Nanobody variants against an Acidobacteriota MBL fold metallo-hydrolase

The target was an MBL fold metallo-hydrolase from an Acidobacteriota bacterium, possibly a single domain of it.

Target sequence: MIVTGDIFNSTSYPLIDVRAGGSVRGEIAALNNILDKTVSWRQEGGTMIIPGHGRLSNEWEVTEYRDMMVIIRDRVQAMMSKGATLQQVLAAKVSADYDARFGSNSGPWTTAMFIEAVYTSLKE

Starting nanobody, numbered sequentially: EVQLVESGGGLVQAGGSLRLFCAASGFTASDYYIAWLRQAPGKRREWVALISPLGTTGYADSVKDRFTISRDNAKNTVSLQMNSLKPEDTAIYFCARRLGYIYNLWGQGTQVTVSS

Structure prediction before any mutation:
């Protein structure tokens, strides 16, 4: 069983707090580590992978989540390399294709706060 | 000494407005997420509003469009403007500093009482 609560959430962007030592790079690395453990589990001991197994569906969701993080990081980085400010990054809606699944306009972790955290993480 | 000190609480009639202040000392407020939380009698403490280091804000659904969190960097102060107050807004209001998933510094709280 793989515990993913702080690193992966199927309905929200991850909380990244740069002041607390969090980073976009660290989030992607943690997601990659989860995926590496899942692959190693499948290869171990000659165990067959059974279609529809809960671990398999979670692996696919984790892959999608990791890919999302990479895409958003790259979009923000590309804008910053051209001198974009946070205001300009927010106006560009760099996460729009994921917002229906993972975004929020209310609560303690909004889409705007997530994009700010990505921006701040990449500046350091 | 690192601290947060709330002020501005009081008694107000329903429909009225009140502005709370949270003065930070010993640290720069804009380096952290600063939140307002509240605790009504017999209830658990609940999150109300949050402001990020670069000024992005978030609100609980119950206060959205009525409350506004803001920060004055020159005064190192976070404020909560509360409009259209309801009796259910009656609570002790706390400001707190968030670090990651936890609040690691709390003010003493200020009482807000909304009469019908």
């Amino acid at each position: 069983m793989i515990v993913t609560g702080d690193i992966f959430n199927s309905t929200s962007y991850p909380l990244i707090d740069v002041r607390a030592g969090g980073s976009v790079r660290g989030e992607i690395a943690a997601l990659n580590n989860i995926l590496d453990k899942t692959v190693s589990w499948r290869q171990e001991g000659g165990t067959m992978i059974i279609p529809g197994h809960g671990r398999l569906s979670n692996e696919w969701e984790v892959t999608e989540y990791r890919d999302m993080m990479v895409i958003i990081r790259d979009r923000v980085q590309a804008m910053m390399s051209k001198g974009a400010t946070l205001q300009q990054v927010l106006a560009a809606k760099v996460s729009a294709d994921y917002d229906a699944r993972f975004g929020s306009n209310s609560g303690p972790w909004t889409t705007a706060m997530f994009i700010e955290a990505v921006y701040t993480s990449l500046k350091e | 000494e690192v601290q947060l000190v709330e002020s501005g609480g009081g008694l107000v009639q329903a429909g009225g407005s009140l502005r709370l202040f949270c003065a930070a000392s010993g640290f720069t407020a804009s380096d952290y997420y600063i939140a307002w939380l509240r605790q009504a009698p017999g209830k658990r403490r609940e999150w109300v509003a949050l402001i990020s280091p670069l000024g992005t804000t978030g609100y609980a659904d119950s206060v959205k469009d009525r409350f506004t969190i803001s920060r004055d960097n020159a005064k190192n102060t976070v404020s909560l403007q509360m409009n259209s107050l309801k009796p259910e807004d009656t609570a002790i209001y706390f400001c707190a500093r968030r670090l990651g998933y936890i609040y690691n510094l709390w003010g003493q709280g200020t009482q807000v009482t909304v009469s019908s």

All structures and binding outcomes below were predicted by computer, not measured.

The first variant, D31E + Y32F + Y59I + R98Q, greatly reduced predicted binding relative to the starting nanobody, the initial baseline. Binder D31 and Y32 had engaged target R19, D31 through a salt bridge, while binder Y59 and R98 had hydrogen-bonded to the target's loop backbone at G107 and P108. The variant could not be placed reliably, leaving the cause unresolved.

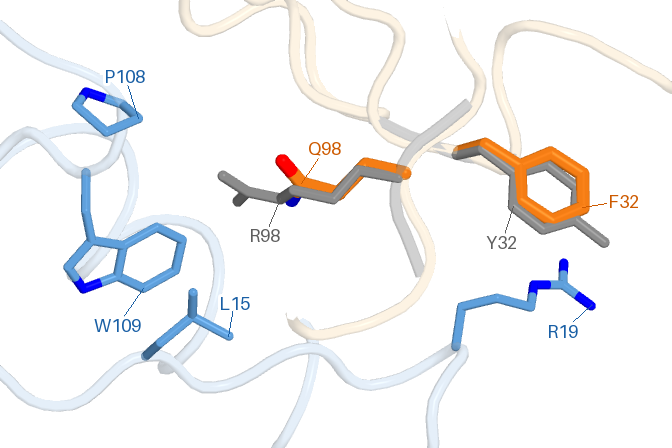
R98Q and Y32F overlaid on the baseline pose near target R19, P108 and W109, with old side chains gray, new ones orange and target residues blue. Here and below, any dashes link polar atoms that lie close in one sampled model; only those that persist from model to model count as bonds in the text.

S52N + G55N + L99F + G100P was much less likely to bind, by the model, and gave no dependable complex. Binder S52 had hydrogen-bonded to target E116, and the backbone of binder G100 to target D17. Proline lacks a backbone NH and may have broken the latter bond, though it was not tested alone.

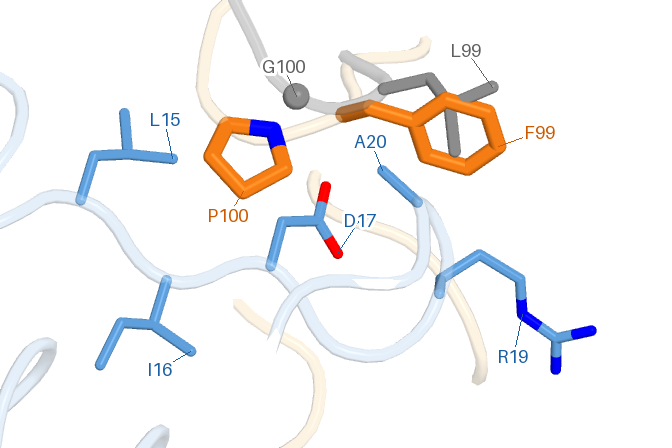
L99F and G100P overlaid on the baseline pose near target D17, R19 and A20.

With Y33A alone, predicted binding was sharply reduced. This CDR1 tyrosine had rested against target D17 and W109, and without it the model found no convincing arrangement. The ring probably filled space that alanine's methyl group could not.

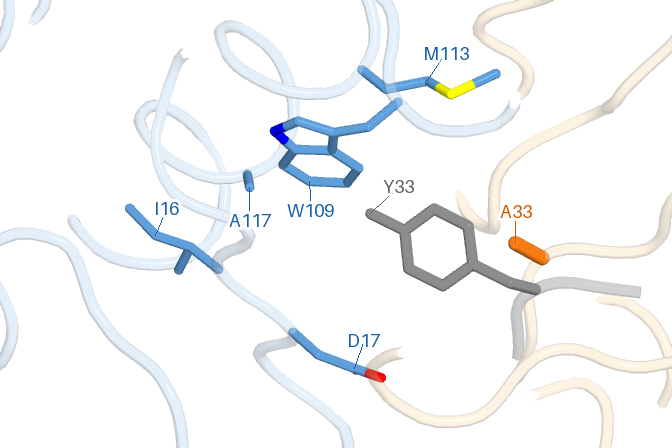
Y33A beside target D17, W109 and M113.

P53V + L54I + G55L + L99F also left predicted binding greatly reduced, with the placement uncertain. Binder L54 had lain against target L86, E116 and Y119, and binder L99 against target R19 and A20. Replacing proline and glycine together may have distorted the CDR2 turn that presented L54.

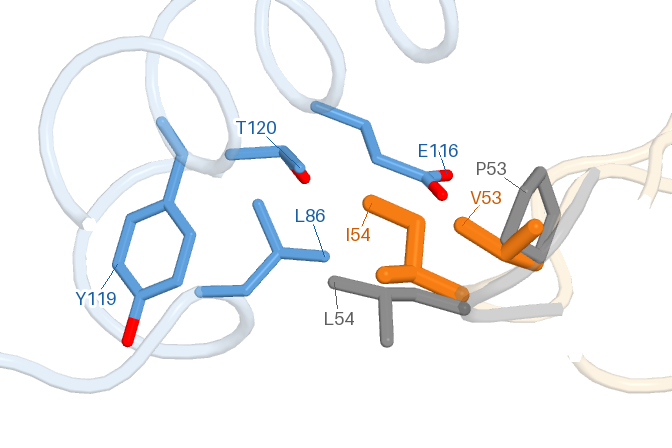
L54I and P53V overlaid on the baseline pose near target L86, E116 and Y119.

T56I + Y101W improved predicted binding and became the baseline. In CDR2, I56 gave up threonine's hydrogen bond to target E116 but contacted target L86, A112, M113 and E116, a largely nonpolar helical patch. In CDR3, W101 traded tyrosine's contacts with target D6 for target W109, while staying against L15. Binder K64 lost its hydrogen bond to the target's N105 backbone. Added hydrophobic contact may have outweighed these losses, but neither mutation was isolated.

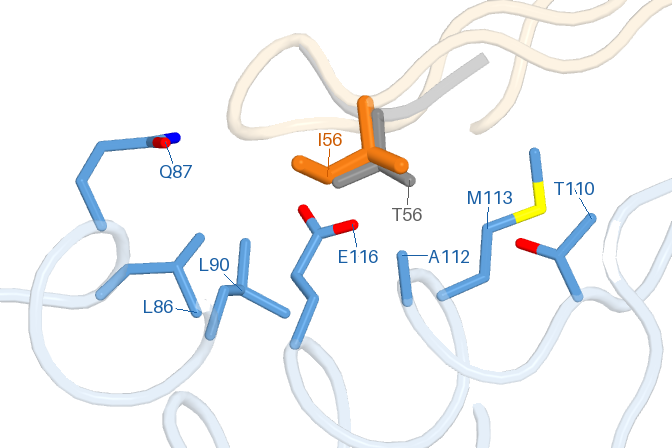
T56I among target L86, A112, M113 and E116.

Adding G58S made the nanobody more likely to bind, by the model, and it was carried forward. Glycine had only grazed target G107 and M113, whereas serine hydrogen-bonded to the G107 backbone. A small polar residue apparently suited this edge of the target loop.

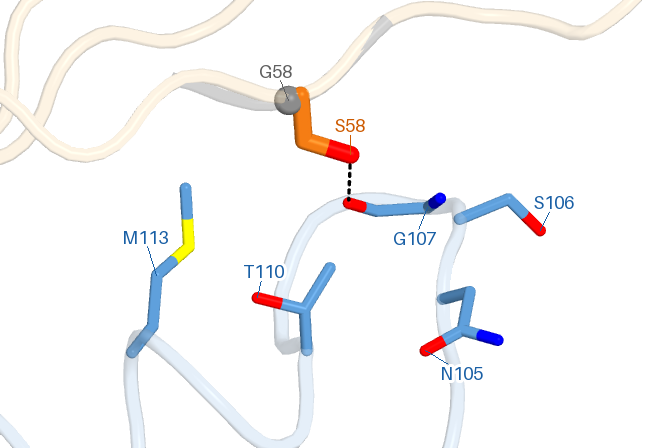
G58S near target S106, G107 and M113.

For D31Y + P53K + G100Y + W101M, predicted binding was heavily reduced and no reliable complex emerged. The mutations removed the charge that paired with target R19 and the ring that lay against target L15, P108 and W109. A tyrosine at binder position 100 may also have crowded target D17.

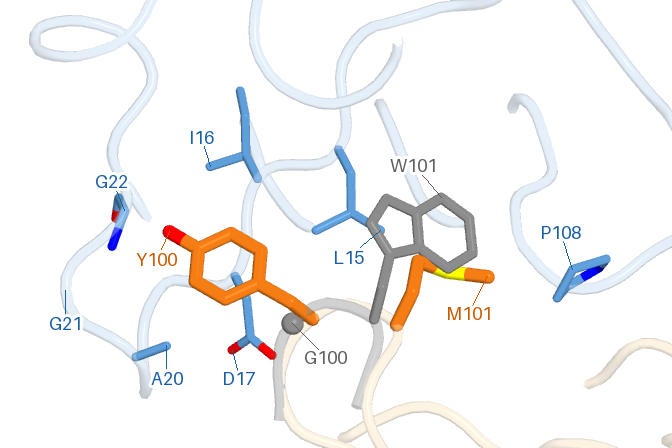
G100Y and W101M near target L15, D17 and P108.

S52D + T57D + S58N + L99W was far less likely to bind, by the model, which could not settle on a placement. Both serines had formed hydrogen bonds, to target E116 and G107 respectively. Aspartate at binder position 52 might repel E116, although the other mutations could also have contributed.

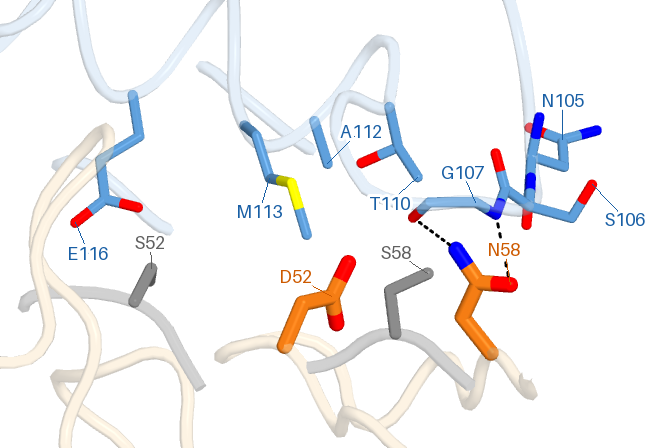
S58N and S52D near target G107, M113 and E116.

S52T left predicted binding essentially unchanged and was not adopted at this point. Threonine preserved the hydrogen bond to target E116 and added packing against it and target M113. Binder I56 gained contact with target L86 but lost M113, and binder L50 lost target P108, so these shifts may have cancelled out.

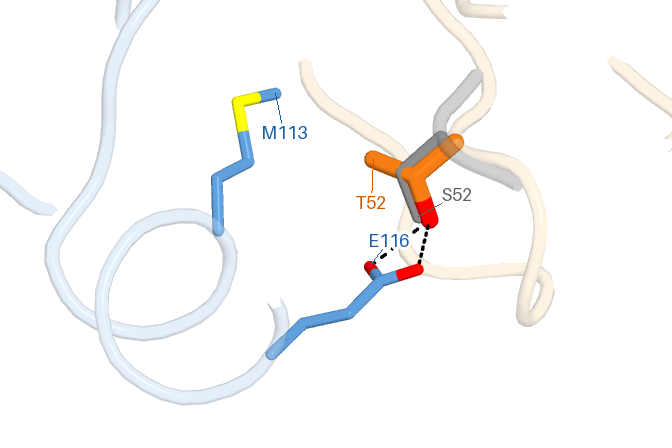
S52T beside target M113 and E116.

Predicted binding was improved by T28R + L50I + S52T + W101R, and all four entered the baseline. R101 gave up tryptophan's contacts with target P108 and W109, kept L15, and formed a salt bridge with target D6. Binder I50 retained target M113 but not P108, and binder Y33 gained M113 as I56 lost it. Binder R28 made no lasting contact, and S52T alone had been neutral. The new charge pair was therefore a plausible, though unproven, source of the gain.

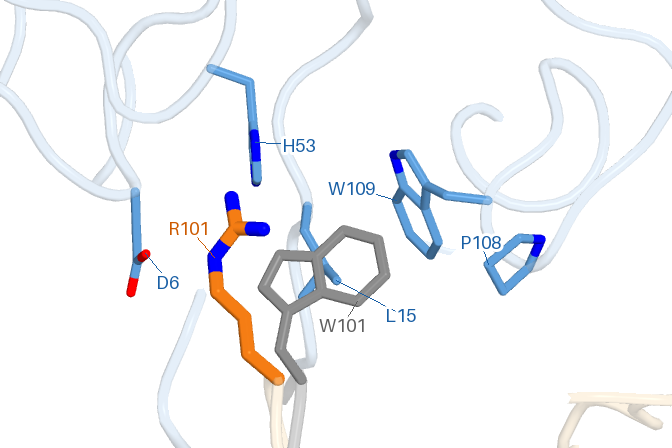
W101R near target D6, L15 and W109.

L54Y made no appreciable difference to predicted binding and was set aside. Like leucine, tyrosine contacted target L86 and E116 and kept the backbone hydrogen bond to E116. It also reached target Y119, suggesting room for a ring but little benefit from one.

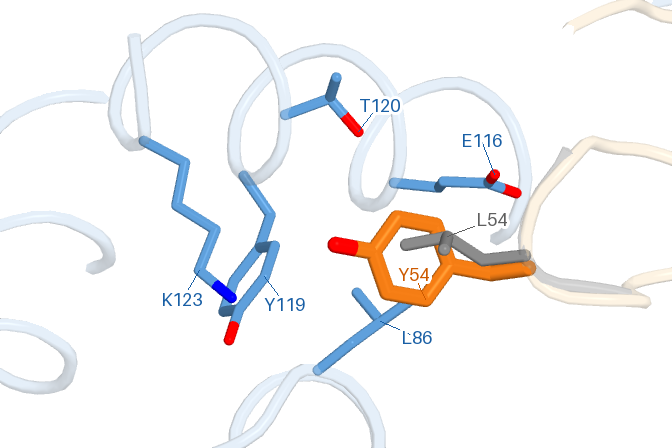
L54Y near target L86, E116 and Y119.

After the reversion T52S, predicted binding was likewise about the same, and T52 stayed. Serine kept the hydrogen bond to target E116 but lost threonine's packing. Binder I50 and I56 regained target P108 and M113, respectively, while binder Y33 lost target D17. The shared hydroxyl seemed to matter more than the methyl group.

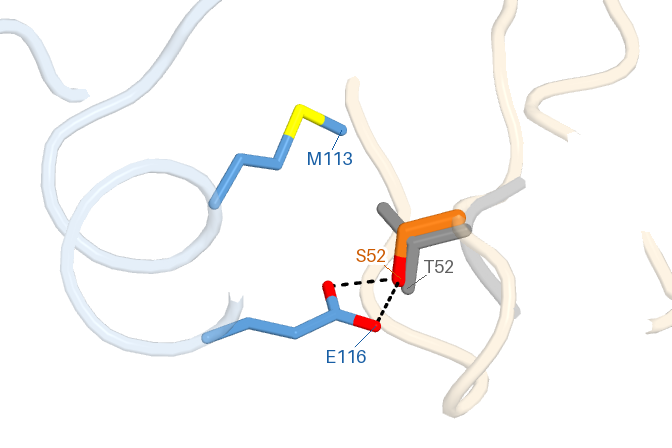
T52S beside target M113 and E116.

P53R + Y59D + R98P + R101T reduced predicted binding severely. Binder P98 lacked arginine's hydrogen bond to the target's P108 backbone, T101 lost the salt bridge to target D6, and Y33 lost target D17. New contacts, from binder R53 to target R19 and binder L54 to target T120, evidently did not compensate, and the former brought like charges together.

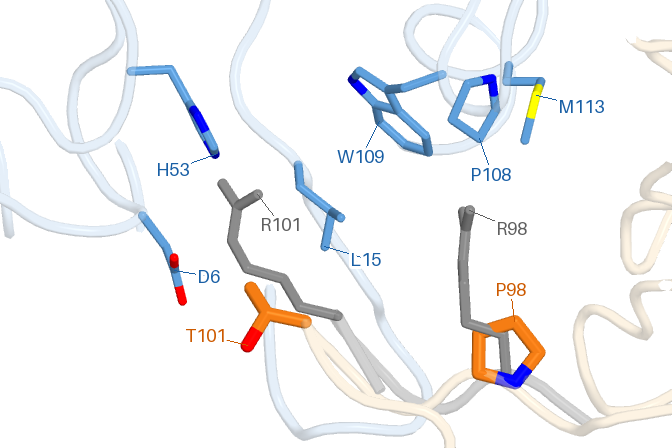
R101T and R98P near target D6, L15 and P108.

By the model, D31Y + Y32W + T52I + L54F was much less likely to bind, and its position was uncertain. It altered both binder residues holding target R19, D31 by a salt bridge and Y32 by a hydrogen bond, and removed the hydroxyl facing target E116. Since a ring had been tolerated at binder position 54, these polar losses were the likelier causes.

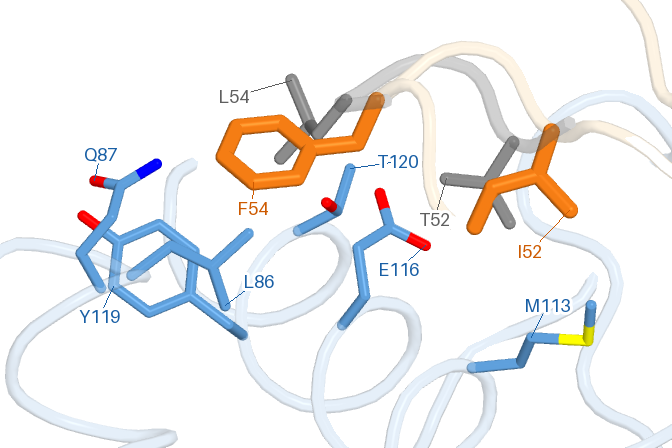
L54F and T52I near target L86, M113 and E116.

D31E + Y33K + S58Q + G100K greatly reduced predicted binding and yielded no trustworthy structure. Binder Y33 had contacted target D17, W109 and M113, and losing its ring could have sufficed, as with Y33A. The longer side chains at binder positions 31, 58 and 100 could not be judged separately.

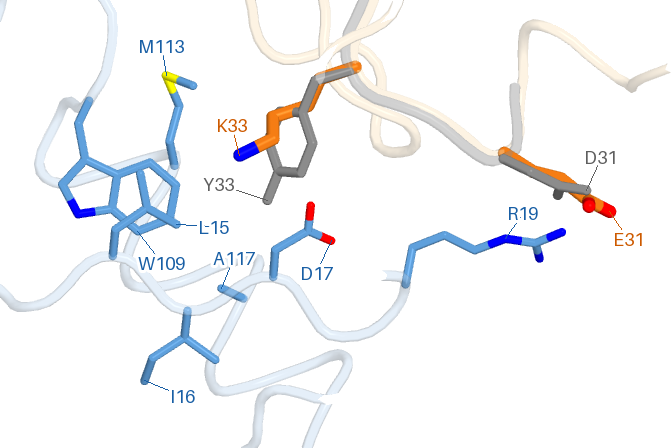
Y33K and D31E overlaid on the baseline pose near target D17, R19 and W109.

With T52S + P53I + I56T + R101N, predicted binding was again strongly reduced. Binder T56 recovered its hydrogen bond to target E116, while N101 replaced the salt bridge to target D6 with a hydrogen bond and lost target L15. Binder Y33 lost target D17. As T52S alone had been neutral, the lost charge, the less hydrophobic position 56 or a reshaped turn at position 53 probably contributed more.

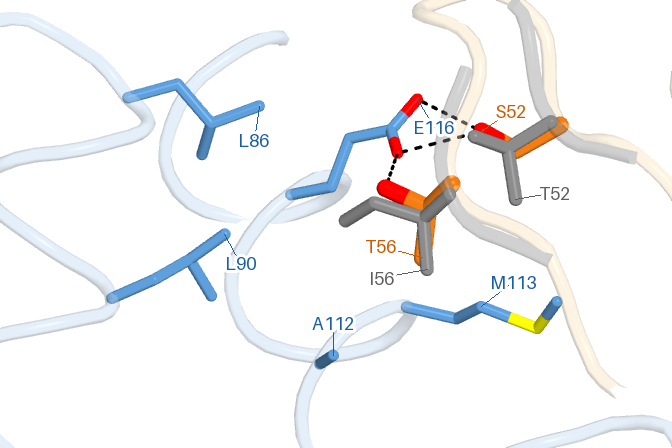
I56T and T52S near target A112, M113 and E116.

Y32H + I50F + I56L + Y59N was less likely to bind, by the model. Binder H32 lost tyrosine's hydrogen bond and most of its contact with target R19, and binder Y33 lost target M113. Binder F50 reached target P108 and L56 reached target L90, but this extra packing apparently did not offset the losses.

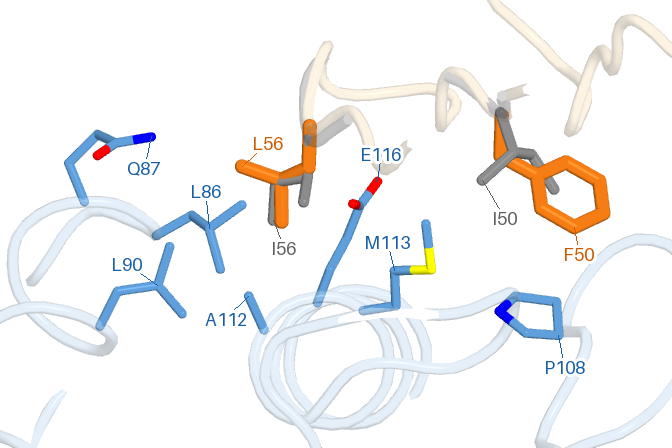
I56L and I50F near target L90, P108, A112 and M113.

The best design carried T28R + L50I + S52T + T56I + G58S + Y101R. Its predicted binding was greatly improved over the start, and its interface was modelled with confidence.

Final sequence: EVQLVESGGGLVQAGGSLRLFCAASGFRASDYYIAWLRQAPGKRREWVAIITPLGITSYADSVKDRFTISRDNAKNTVSLQMNSLKPEDTAIYFCARRLGRIYNLWGQGTQVTVSS

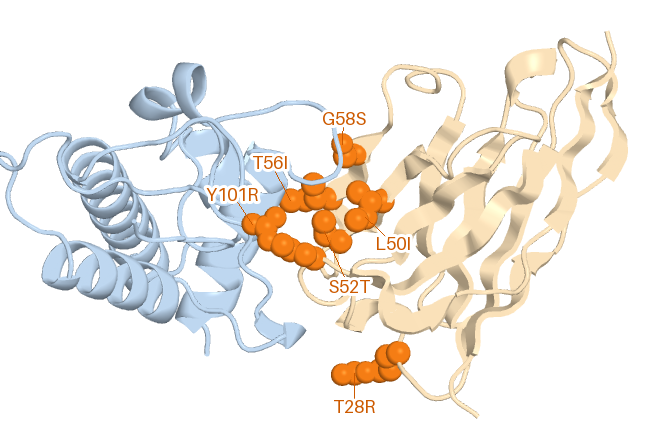
The final complex, with the target pale blue, the binder pale orange and side chains that differ from the start as orange spheres.

Overall, the predictions favored a nanobody that combined nonpolar packing with well-placed polar partners. Single mutations supported keeping binder Y33 against target D17, W109 and M113, and placing serine at binder position 58 beside the target's G107 backbone. Either serine or threonine served at binder position 52, facing target E116, and either leucine or tyrosine at position 54, against target L86.

Combined mutations suggested, less firmly, isoleucine at binder position 56 near target A112, arginine at position 101 opposite target D6, and retention of binder D31 and Y32 around target R19. The best design also kept binder W47 and R98 on the target's G107–P108 loop, L99 against target R19 and A20, and G100 beside target D17. The predictions argued against removing the Y33 ring and, with the caveat that these changes came only in groups, against losing either salt bridge or the hydroxyl at position 52, or replacing binder P53, G55, R98, L99 or G100.